User: What surface does the binder cover on this HTH LytTR-type domain-containing protein from the Terrabacteria group?

Target: MVEAYDPQEAQQAALPFKIPVRLEGKVALINPADILFADAEEGRAFLQTYEGRLPTQFTLAELEERLARSGFFRAHRSYLVNLQHVKEVIPYTRNSFSLRLDDAENTEIPLSKSAAGELRALLGY

Starting antibody Fv: VH: EVQLVQSGAEVKKPGASVKVSCKASGYTFTDHDMHWVRQAPGQGLEWIGGIDPGDGEAFYRRKFQGRVTMTADTSTSTVYMELSSLRSEDTAVYYCAREDADDFAFDYWGQGTLVTVSS VL: DVQVTQSPSSLSASVGDRVTITCRSSESPSPRSRINTVSWYLHKPGKAPQLLIYEVSRRASGVPDRFSGSGSGTDFTLTISSLQPEDFATYYCQQFIGDQLTFGQGTKVEIK

Predicted structure:
């Protein structure tokens, strides 16, 4: 017997979810809009927010899936970037590019050669 | 599996040119830059330059500008490095090395080609 | 031009020793850049170099846990926590800063 599709669950699954992060004995619920990028270090993903860098229990692939509807883009195998905070795509080397963010430090995130083609197609430039 | 197979050893006289080939297999040839690195006897590794096989654009270390030419043949998945006006200090083992698509590291290397320049 | 200097130029060690090799660049990447371009290679005579560490601290596929990388700015370190017989080789760091790709001069690790 096949379970019927539940429109309430589908509607709830379409809502953006905050990212749970364990901090100081509590679970912080991080708004995707506050995330500049996520990066991977030693098999763990970290969230870079305006207030600091937060460790998570997720892999970068898991964060990519959770943030898929929030305007995040896998710029590099080690970086998942929030496109709403990207202000420029700039040349980095002779045949590579980087992404400049709109934070106070104008952080630059590497854009892999393969991801550059995908981003160009996505954004139409 | 990724493989880079280079042409065989060469013996040249000063003033001559040498052309070394590097045939790639096991991956999409145009997705990765190819670089050339050499090691002279008793010396460390020295980067010579590289080429983007997708558009054929080559880039060289300044020391070698004007003496080196790198080309790519996408139909055979082969990169070539030609070094002209050879001198005895060009005696070295020459390696091709693939740049990873996501990093600036050389993840696969050819077996090396000994080029001997002797009078 | 960017210069990359390794220390020491050579060392003698026994199996089981902890070995530390440093790599120093004459220039630093921009402080705002998250681009990490430091790599470490192992090289034995008659064989091609082998990538060990990329992006400062990430182990390449198949590289044992005893190899680790660290560092920032101009100073980087390769550590071998417990030297094995197959680890006697010459080690090179590599940096890419701006449009320059430079190897360190190498560190030969020899059996004591």
């Amino acid at each position: 017997m096949v379970e019927a599709y539940d429109p309430q669950e589908a509607q709830q699954a379409a809502l953006p979810f905050k990212i749970p992060v364990r901090l100081e004995g509590k679970v912080a619920l991080i708004n995707p809009a506050d995330i500049l990028f996520a990066d991977a270090e030693e098999g763990r993903a970290f969230l870079q927010t305006y207030e600091g860098r937060l460790p998570t229990q997720f892999t970068l692939a898991e964060l990519e899936e959770r943030l898929a509807r929030s305007g995040f883009f896998r710029a590099h195998r080690s970086y998942l970037v929030n496109l709403q905070h990207v202000k420029e795509v700039i040349p980095y080397t002779r045949n590579s590019f980087s992404l400049r963010l709109d934070d106070a430090e104008n952080t630059e995130i590497p854009l892999s050669k393969s991801a550059a083609g995908e981003l160009r197609a996505l954004l139409g430039y | 599996e990724v493989q880079l197979v280079q042409s065989g050893a060469e013996v040249k006289k000063p003033g001559a040119s040498v052309k070394v080939s590097c045939k790639a297999s096991g991956y999409t040839f145009t997705d990765h830059d190819m670089h050339w690195v050499r090691q002279a006897p008793g010396q460390g590794l020295e980067w010579i330059g590289g080429i983007d096989p997708g558009d054929g654009e080559a880039f060289y270390r300044r020391k070698f500008q004007g003496r080196v030419t790198m080309t790519a043949d996408t139909s055979t998945s082969t990169v070539y490095m030609e070094l002209s006006s050879l001198r005895s200090e060009d005696t070295a083992v020459y390696y091709c090395a693939r740049e990873d698509a996501d990093d600036f590291a050389f993840d696969y290397w050819g077996q090396g080609t000994l080029v001997t320049v002797s009078s | 031009d960017v210069q990359v200097t390794q220390s020491p130029s050579s060392l003698s060690a026994s199996v089981g020793d902890r070995v530390t090799i440093t790599c120093r660049s004459s220039e630093s990447p921009s402080p705002r850049s998250r681009i990490n371009t430091v790599s470490w290679y192992l090289h034995k005579p008659g064989k091609a170099p082998q990538l060990l560490i990329y992006e400062v601290s990430r182990r390449a596929s198949g590289v044992p846990d005893r190899f680790s990388g660290s560092g920032s700015g101009t100073d980087f370190t390769l550590t071998i926590s417990s030297l094995q017989p197959e680890d006697f080789a010459t080690y090179y760091c590599q940096q890419f800063i701006g449009d320059q790709l430079t190897f360190g001069q190498g560190t030969k690790v020899e059996i004591k």

Model: The site spans strands, loops and part of a helix, mixing aromatic, polar and charged side chains. The structures and binding changes are all computed, with no measurement to confirm them. Binder residues carry VH or VL, while unprefixed residues are the target's; numbering is sequential along each chain. Each trial is compared with the parent, the best design so far.

User: Do tryptophan in place of VL Asn36 and methionine in place of VL Arg58 strengthen binding?

Model: No, predicted binding stays about the same, so the parent remains. Neither design is placed reliably on the target, leaving no contacts to interpret.

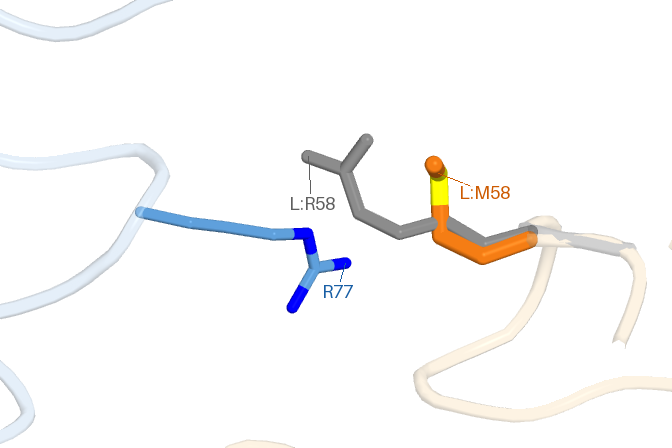
Methionine (orange) in place of VL Arg58 (gray) by target Arg77 (blue), with the parent overlaid on the new pose. The close-ups each come from a single predicted structure, whose polar contacts are dashed; only those that persist from model to model count as bonds in the text.

User: Is complex formation favoured or disfavoured by histidine in place of VL Phe96?

Model: Favoured in the prediction, and the substitution is kept. A well-defined pose emerges, with this CDR-L3 histidine against Thr93. A smaller, polar ring may suit that neighbour, though the earlier contacts are unknown.

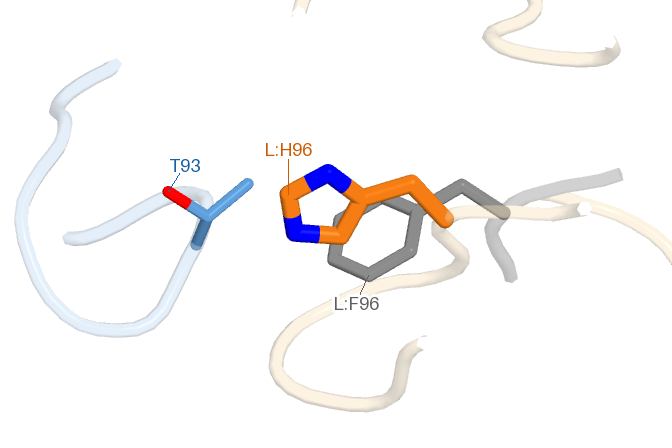
Histidine in place of VL Phe96, with Thr93.

User: How does serine in place of VH Asp102 fare?

Model: It is predicted to fare far worse and is dropped. The CDR-H3 aspartate forms a salt bridge with Arg77 and hydrogen-bonds to its backbone, while its own backbone bonds to His76. With serine the pose becomes uncertain, suggesting that the charge anchors the loop.

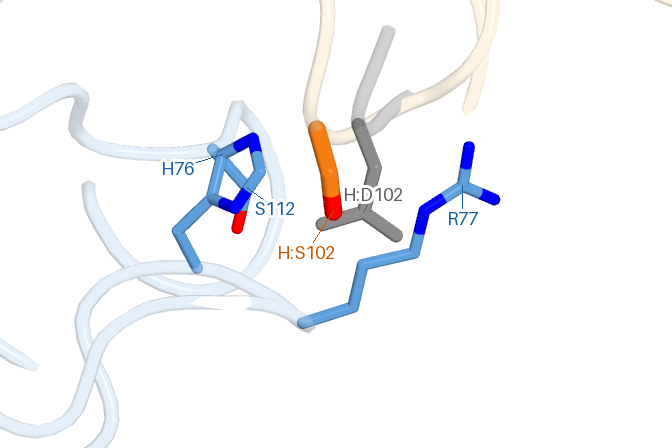
Serine in place of VH Asp102, with His76, Arg77 and Ser112.

User: Does threonine in place of VH Phe59 strengthen binding?

Model: Yes, modelled binding strengthens, making this the parent. In CDR-H2, phenylalanine rests against Arg94 and Asn95, whereas threonine hydrogen-bonds to Arg94. VH Asp33 and the VH Gly50 backbone also engage that arginine, perhaps because removing the ring makes room.

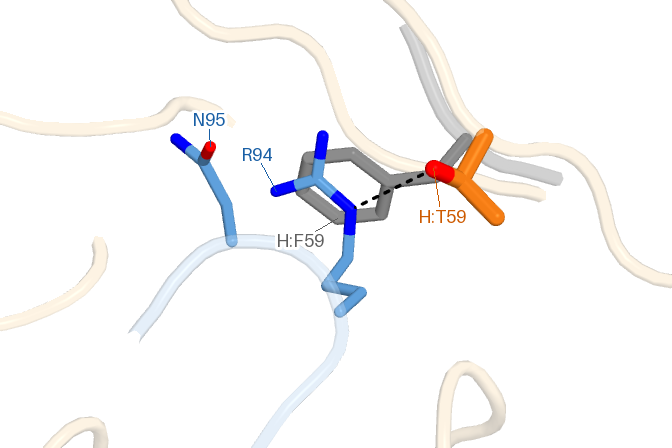
Threonine in place of VH Phe59, with Arg94 and Asn95.

User: Is the complex favoured by asparagine in place of VH His32, arginine in place of VL Ile35 and proline in place of VL Thr37?

Model: Strongly favoured, as computed, and all are carried forward. In CDR-L1, isoleucine lies against His76, Tyr79 and Pro110; arginine lies along Tyr92 and Pro110, hydrogen-bonding to Ser98 and the Phe97 and Leu111 backbones. Proline gives up threonine's Tyr92 contact, and asparagine, like histidine, only grazes Lys113. This trial alone cannot apportion credit.

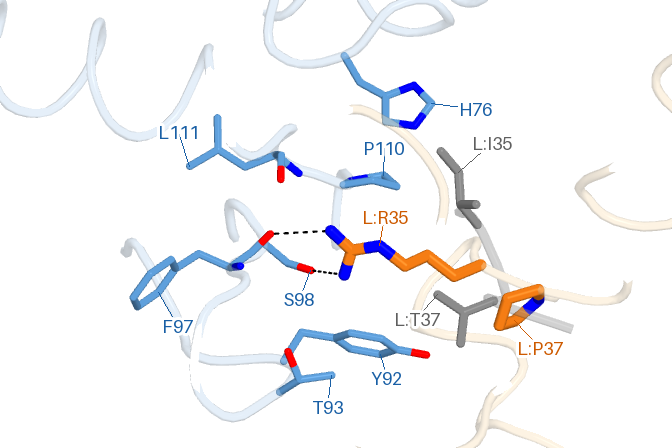
Arginine in place of VL Ile35 and proline in place of VL Thr37, with Tyr92, Phe97, Ser98, Pro110 and Leu111.

User: How does the design fare with leucine in place of both VH Asn32 and VH Asp103, plus tyrosine in place of VH Phe104?

Model: Far worse in the prediction, so the parent stands. Neither leucine holds a contact, the aspartate's bonds to His76 and Arg77 vanish, and the pose shifts. Tyrosine still meets Tyr92 and Thr93. Losing the acid is a plausible cause, but it is not isolated here.

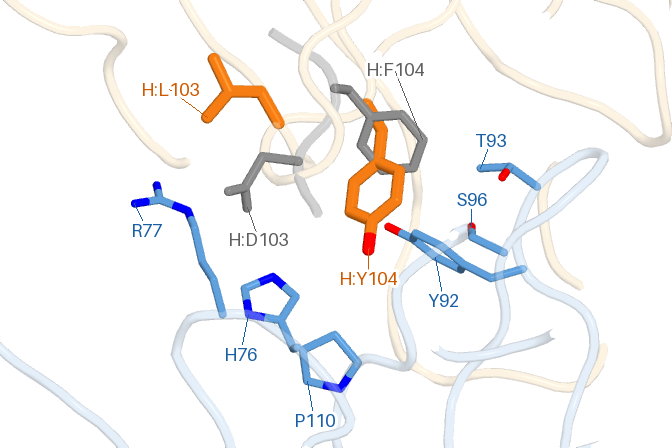
Tyrosine in place of VH Phe104 and leucine in place of VH Asp103, with His76, Arg77, Tyr92 and Thr93.

User: Does isoleucine back in place of VL Arg35 strengthen binding?

Model: No, predicted binding weakens, and arginine stays. Isoleucine regains its earlier packing but cannot supply the hydrogen bonds to Phe97, Ser98 and Leu111, and CDR-H3 loses contacts with His76 and Arg77. This reversal supports a contribution from arginine itself, probably through its reach and polar tip.

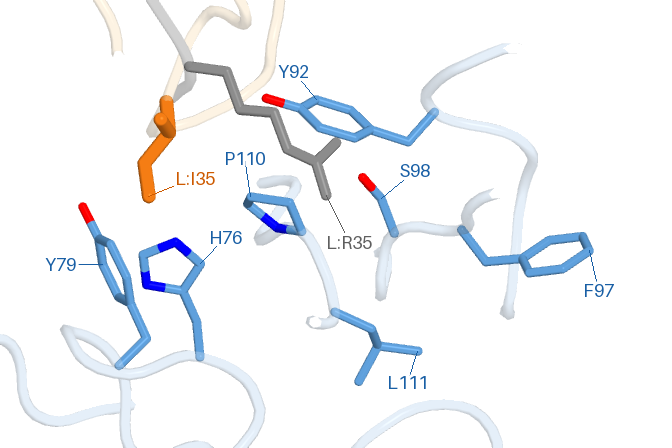
Isoleucine in place of VL Arg35, with His76, Tyr79, Phe97, Ser98 and Pro110.

User: Is complex formation favoured by lysine in place of VH Asp33, tyrosine in place of VH Asp52 and phenylalanine in place of VL Ser33?

Model: It is computed to be strongly disfavoured, and none is kept. Both aspartates engage Asn95 and Lys113, with VH Asp52 also pairing with Arg94. In the shifted pose, lysine finds no stable partner, tyrosine merely rests against Arg94 and Asn95, and phenylalanine trades serine's Tyr92 contact for a brush with Glu108. Removing acids beside basic residues probably contributes.

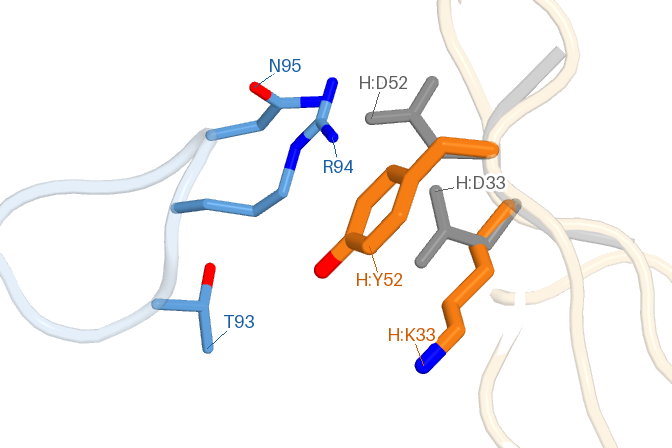
Tyrosine in place of VH Asp52 and lysine in place of VH Asp33, with Thr93, Arg94 and Asn95 and the parent overlaid on the new pose.

User: How does tyrosine in place of VH Glu57 compare with the parent?

Model: It is predicted to fare about equally and is not adopted. Both side chains lie against Arg94 from CDR-H2, and tyrosine adds a hydrogen bond. Elsewhere, Lys113 swaps acidic partners and VL Arg35 loses its Leu111 bond, so gains and losses may cancel.

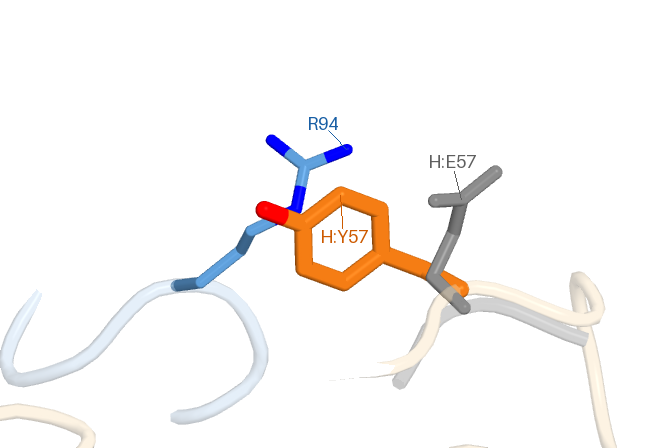
Tyrosine in place of VH Glu57, with Arg94.

User: Does glutamine in place of VH Asn32 strengthen binding?

Model: No, binding is expected to weaken, so asparagine remains. Losing its faint contact with Lys113 hardly explains this. The longer CDR-H1 side chain may disturb its neighbours, since VH Asp33 and VH Ala101 lose bonds to Lys113, although other contacts form.

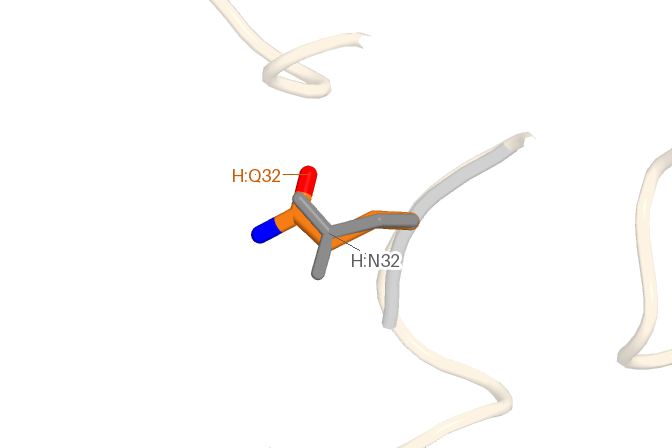
Glutamine in place of VH Asn32, with the parent overlaid on the new pose.

User: Does asparagine in place of VH Asp103 favour or disfavour the complex?

Model: The prediction disfavours it, and aspartate stays. The acid hydrogen-bonds to His76 and forms a salt bridge with Arg77, while the similarly sized amide holds neither. That points to charge mattering here.

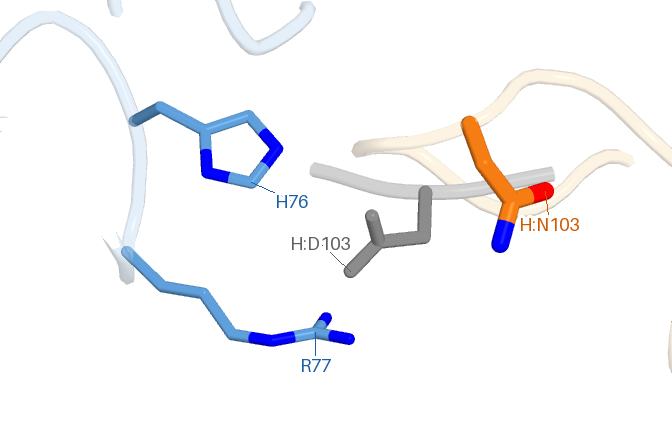
Asparagine in place of VH Asp103, with His76 and Arg77.

User: How do aspartate in place of VH Ala101 and tyrosine in place of VL Leu101 fare?

Model: Better, as modelled, and both join the parent. Aspartate keeps alanine's backbone bond to Lys113 and adds hydrogen bonds to Ser112 and Ser114, whose hydroxyls suit a carboxylate. Neither VL side chain has a lasting target contact, so aspartate seems the likelier contributor, though the pair is not separated.

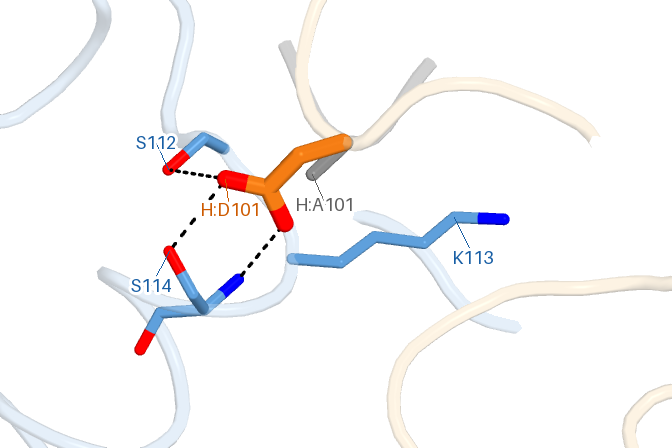
Aspartate in place of VH Ala101, with Ser112, Lys113 and Ser114.

User: Is binding strengthened by glutamate in place of VH Asp103, tyrosine in place of VH Phe104 and methionine in place of VL Arg58?

Model: No, predicted binding is far weaker, and all are discarded. Glutamate keeps the charge yet loses His76 and Arg77. Tyrosine leaves phenylalanine's seat on Tyr92, Thr93 and Ser96, and methionine loses the CDR-L2 hydrogen bonds to Ser78 and the Ala40 backbone. Any of these could matter.

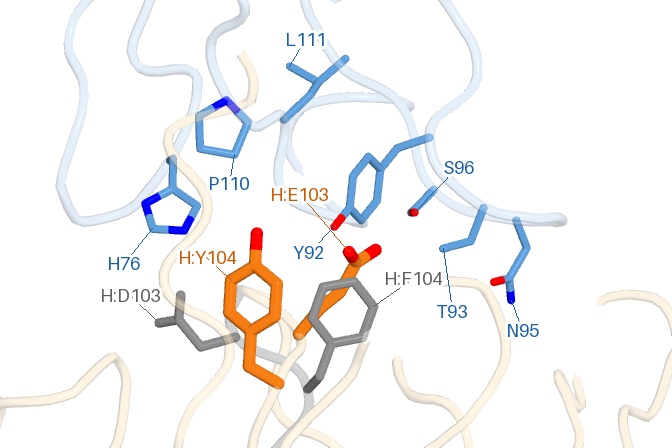
Tyrosine in place of VH Phe104 and glutamate in place of VH Asp103, with His76, Tyr92, Thr93, Asn95 and Ser96.

User: Is the complex favoured by glutamate in place of VH Thr59 and isoleucine in place of VL Arg34?

Model: It is predicted to be disfavoured, leaving the parent unchanged. Glutamate, like threonine here, only skims Arg94. Isoleucine keeps arginine's contacts with Tyr79 and Pro110 but exchanges Phe37 for Ile109. Nearby VL Arg32 loses its bonds to Glu105, Asn106 and Glu108, suggesting an unsettled CDR-L1.

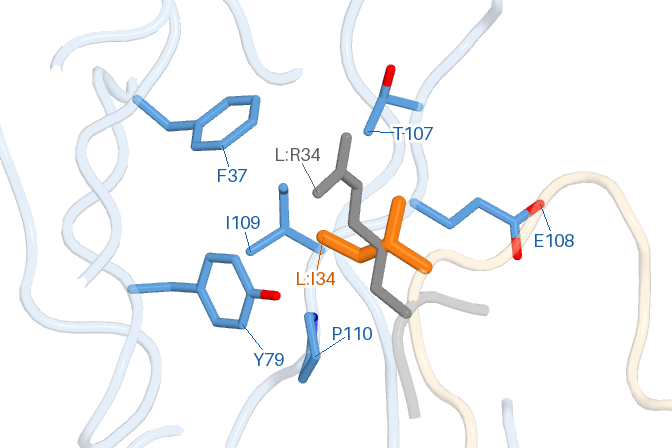
Isoleucine in place of VL Arg34, with Phe37, Tyr79, Ile109 and Pro110.

User: How does the design fare with phenylalanine in place of VH Thr59, proline in place of VH Asp101 and glycine in place of VL Asp99?

Model: Worse, by prediction, so none is retained. Phenylalanine sits more fully against Arg94, but glycine loses aspartate's bond to that residue's backbone. Proline touches Lys113 yet, lacking a carboxylate and a backbone NH, forfeits the bonds to Ser112, Lys113 and Ser114. Packing apparently fails to replace these polar links.

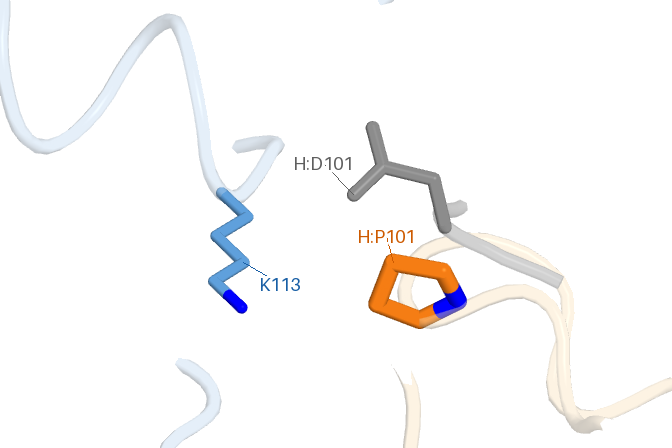
Proline in place of VH Asp101 by Lys113, with the parent overlaid on the new pose.

User: Do glutamine in place of VH Asp52 and glutamate in place of VL Arg32 strengthen binding?

Model: No, computed binding weakens, and the parent stays. The pose shifts and glutamine loses the Asn95 bond. Glutamate removes a possible repulsion from Arg100 and meets Pro91, but sacrifices arginine's Glu108 salt bridge and its bonds to the Glu105 and Asn106 backbones. These losses may outweigh the relief.

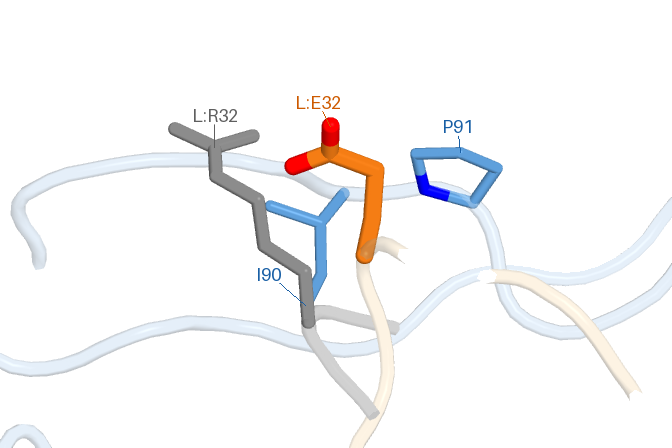
Glutamate in place of VL Arg32 by Ile90 and Pro91, with the parent overlaid on the new pose.

User: Which design is best overall?

Model: The current parent, predicted to bind far better than the start, with a confidently modelled interface. It carries VH Asn32, VH Thr59, VH Asp101, VL Arg35, VL Pro37, VL His96 and VL Tyr101.

Final design: VH: EVQLVQSGAEVKKPGASVKVSCKASGYTFTDNDMHWVRQAPGQGLEWIGGIDPGDGEATYRRKFQGRVTMTADTSTSTVYMELSSLRSEDTAVYYCAREDDDDFAFDYWGQGTLVTVSS VL: DVQVTQSPSSLSASVGDRVTITCRSSESPSPRSRRNPVSWYLHKPGKAPQLLIYEVSRRASGVPDRFSGSGSGTDFTLTISSLQPEDFATYYCQQHIGDQYTFGQGTKVEIK

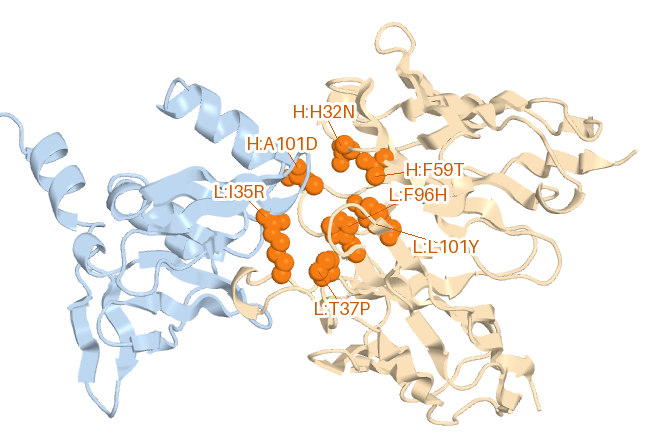
The final complex, with the target pale blue, the binder pale orange and the substituted side chains as orange spheres.

User: What does this target want from a binder?

Model: The predictions favour an acidic CDR-H3, with aspartates at VH 100, 102 and 103 around Arg77 and at VH 101 beside Ser112 and Ser114, while VH Phe104 rests on Tyr92 and Thr93. Acids at VH 33, 52, 55 and 99 serve Arg94, Asn95 and Lys113. In VL, they favour arginine at 35 for packing and hydrogen bonding, and histidine at 96; support for the arginines at VL 32, 34 and 58 rests on contacts and combined substitutions. Compact polar residues appear to suit VH 32 and 59.

They argue against neutralising VH Asp102 or VH Asp103, lengthening VH Asn32, or trading polar networks for hydrophobic bulk.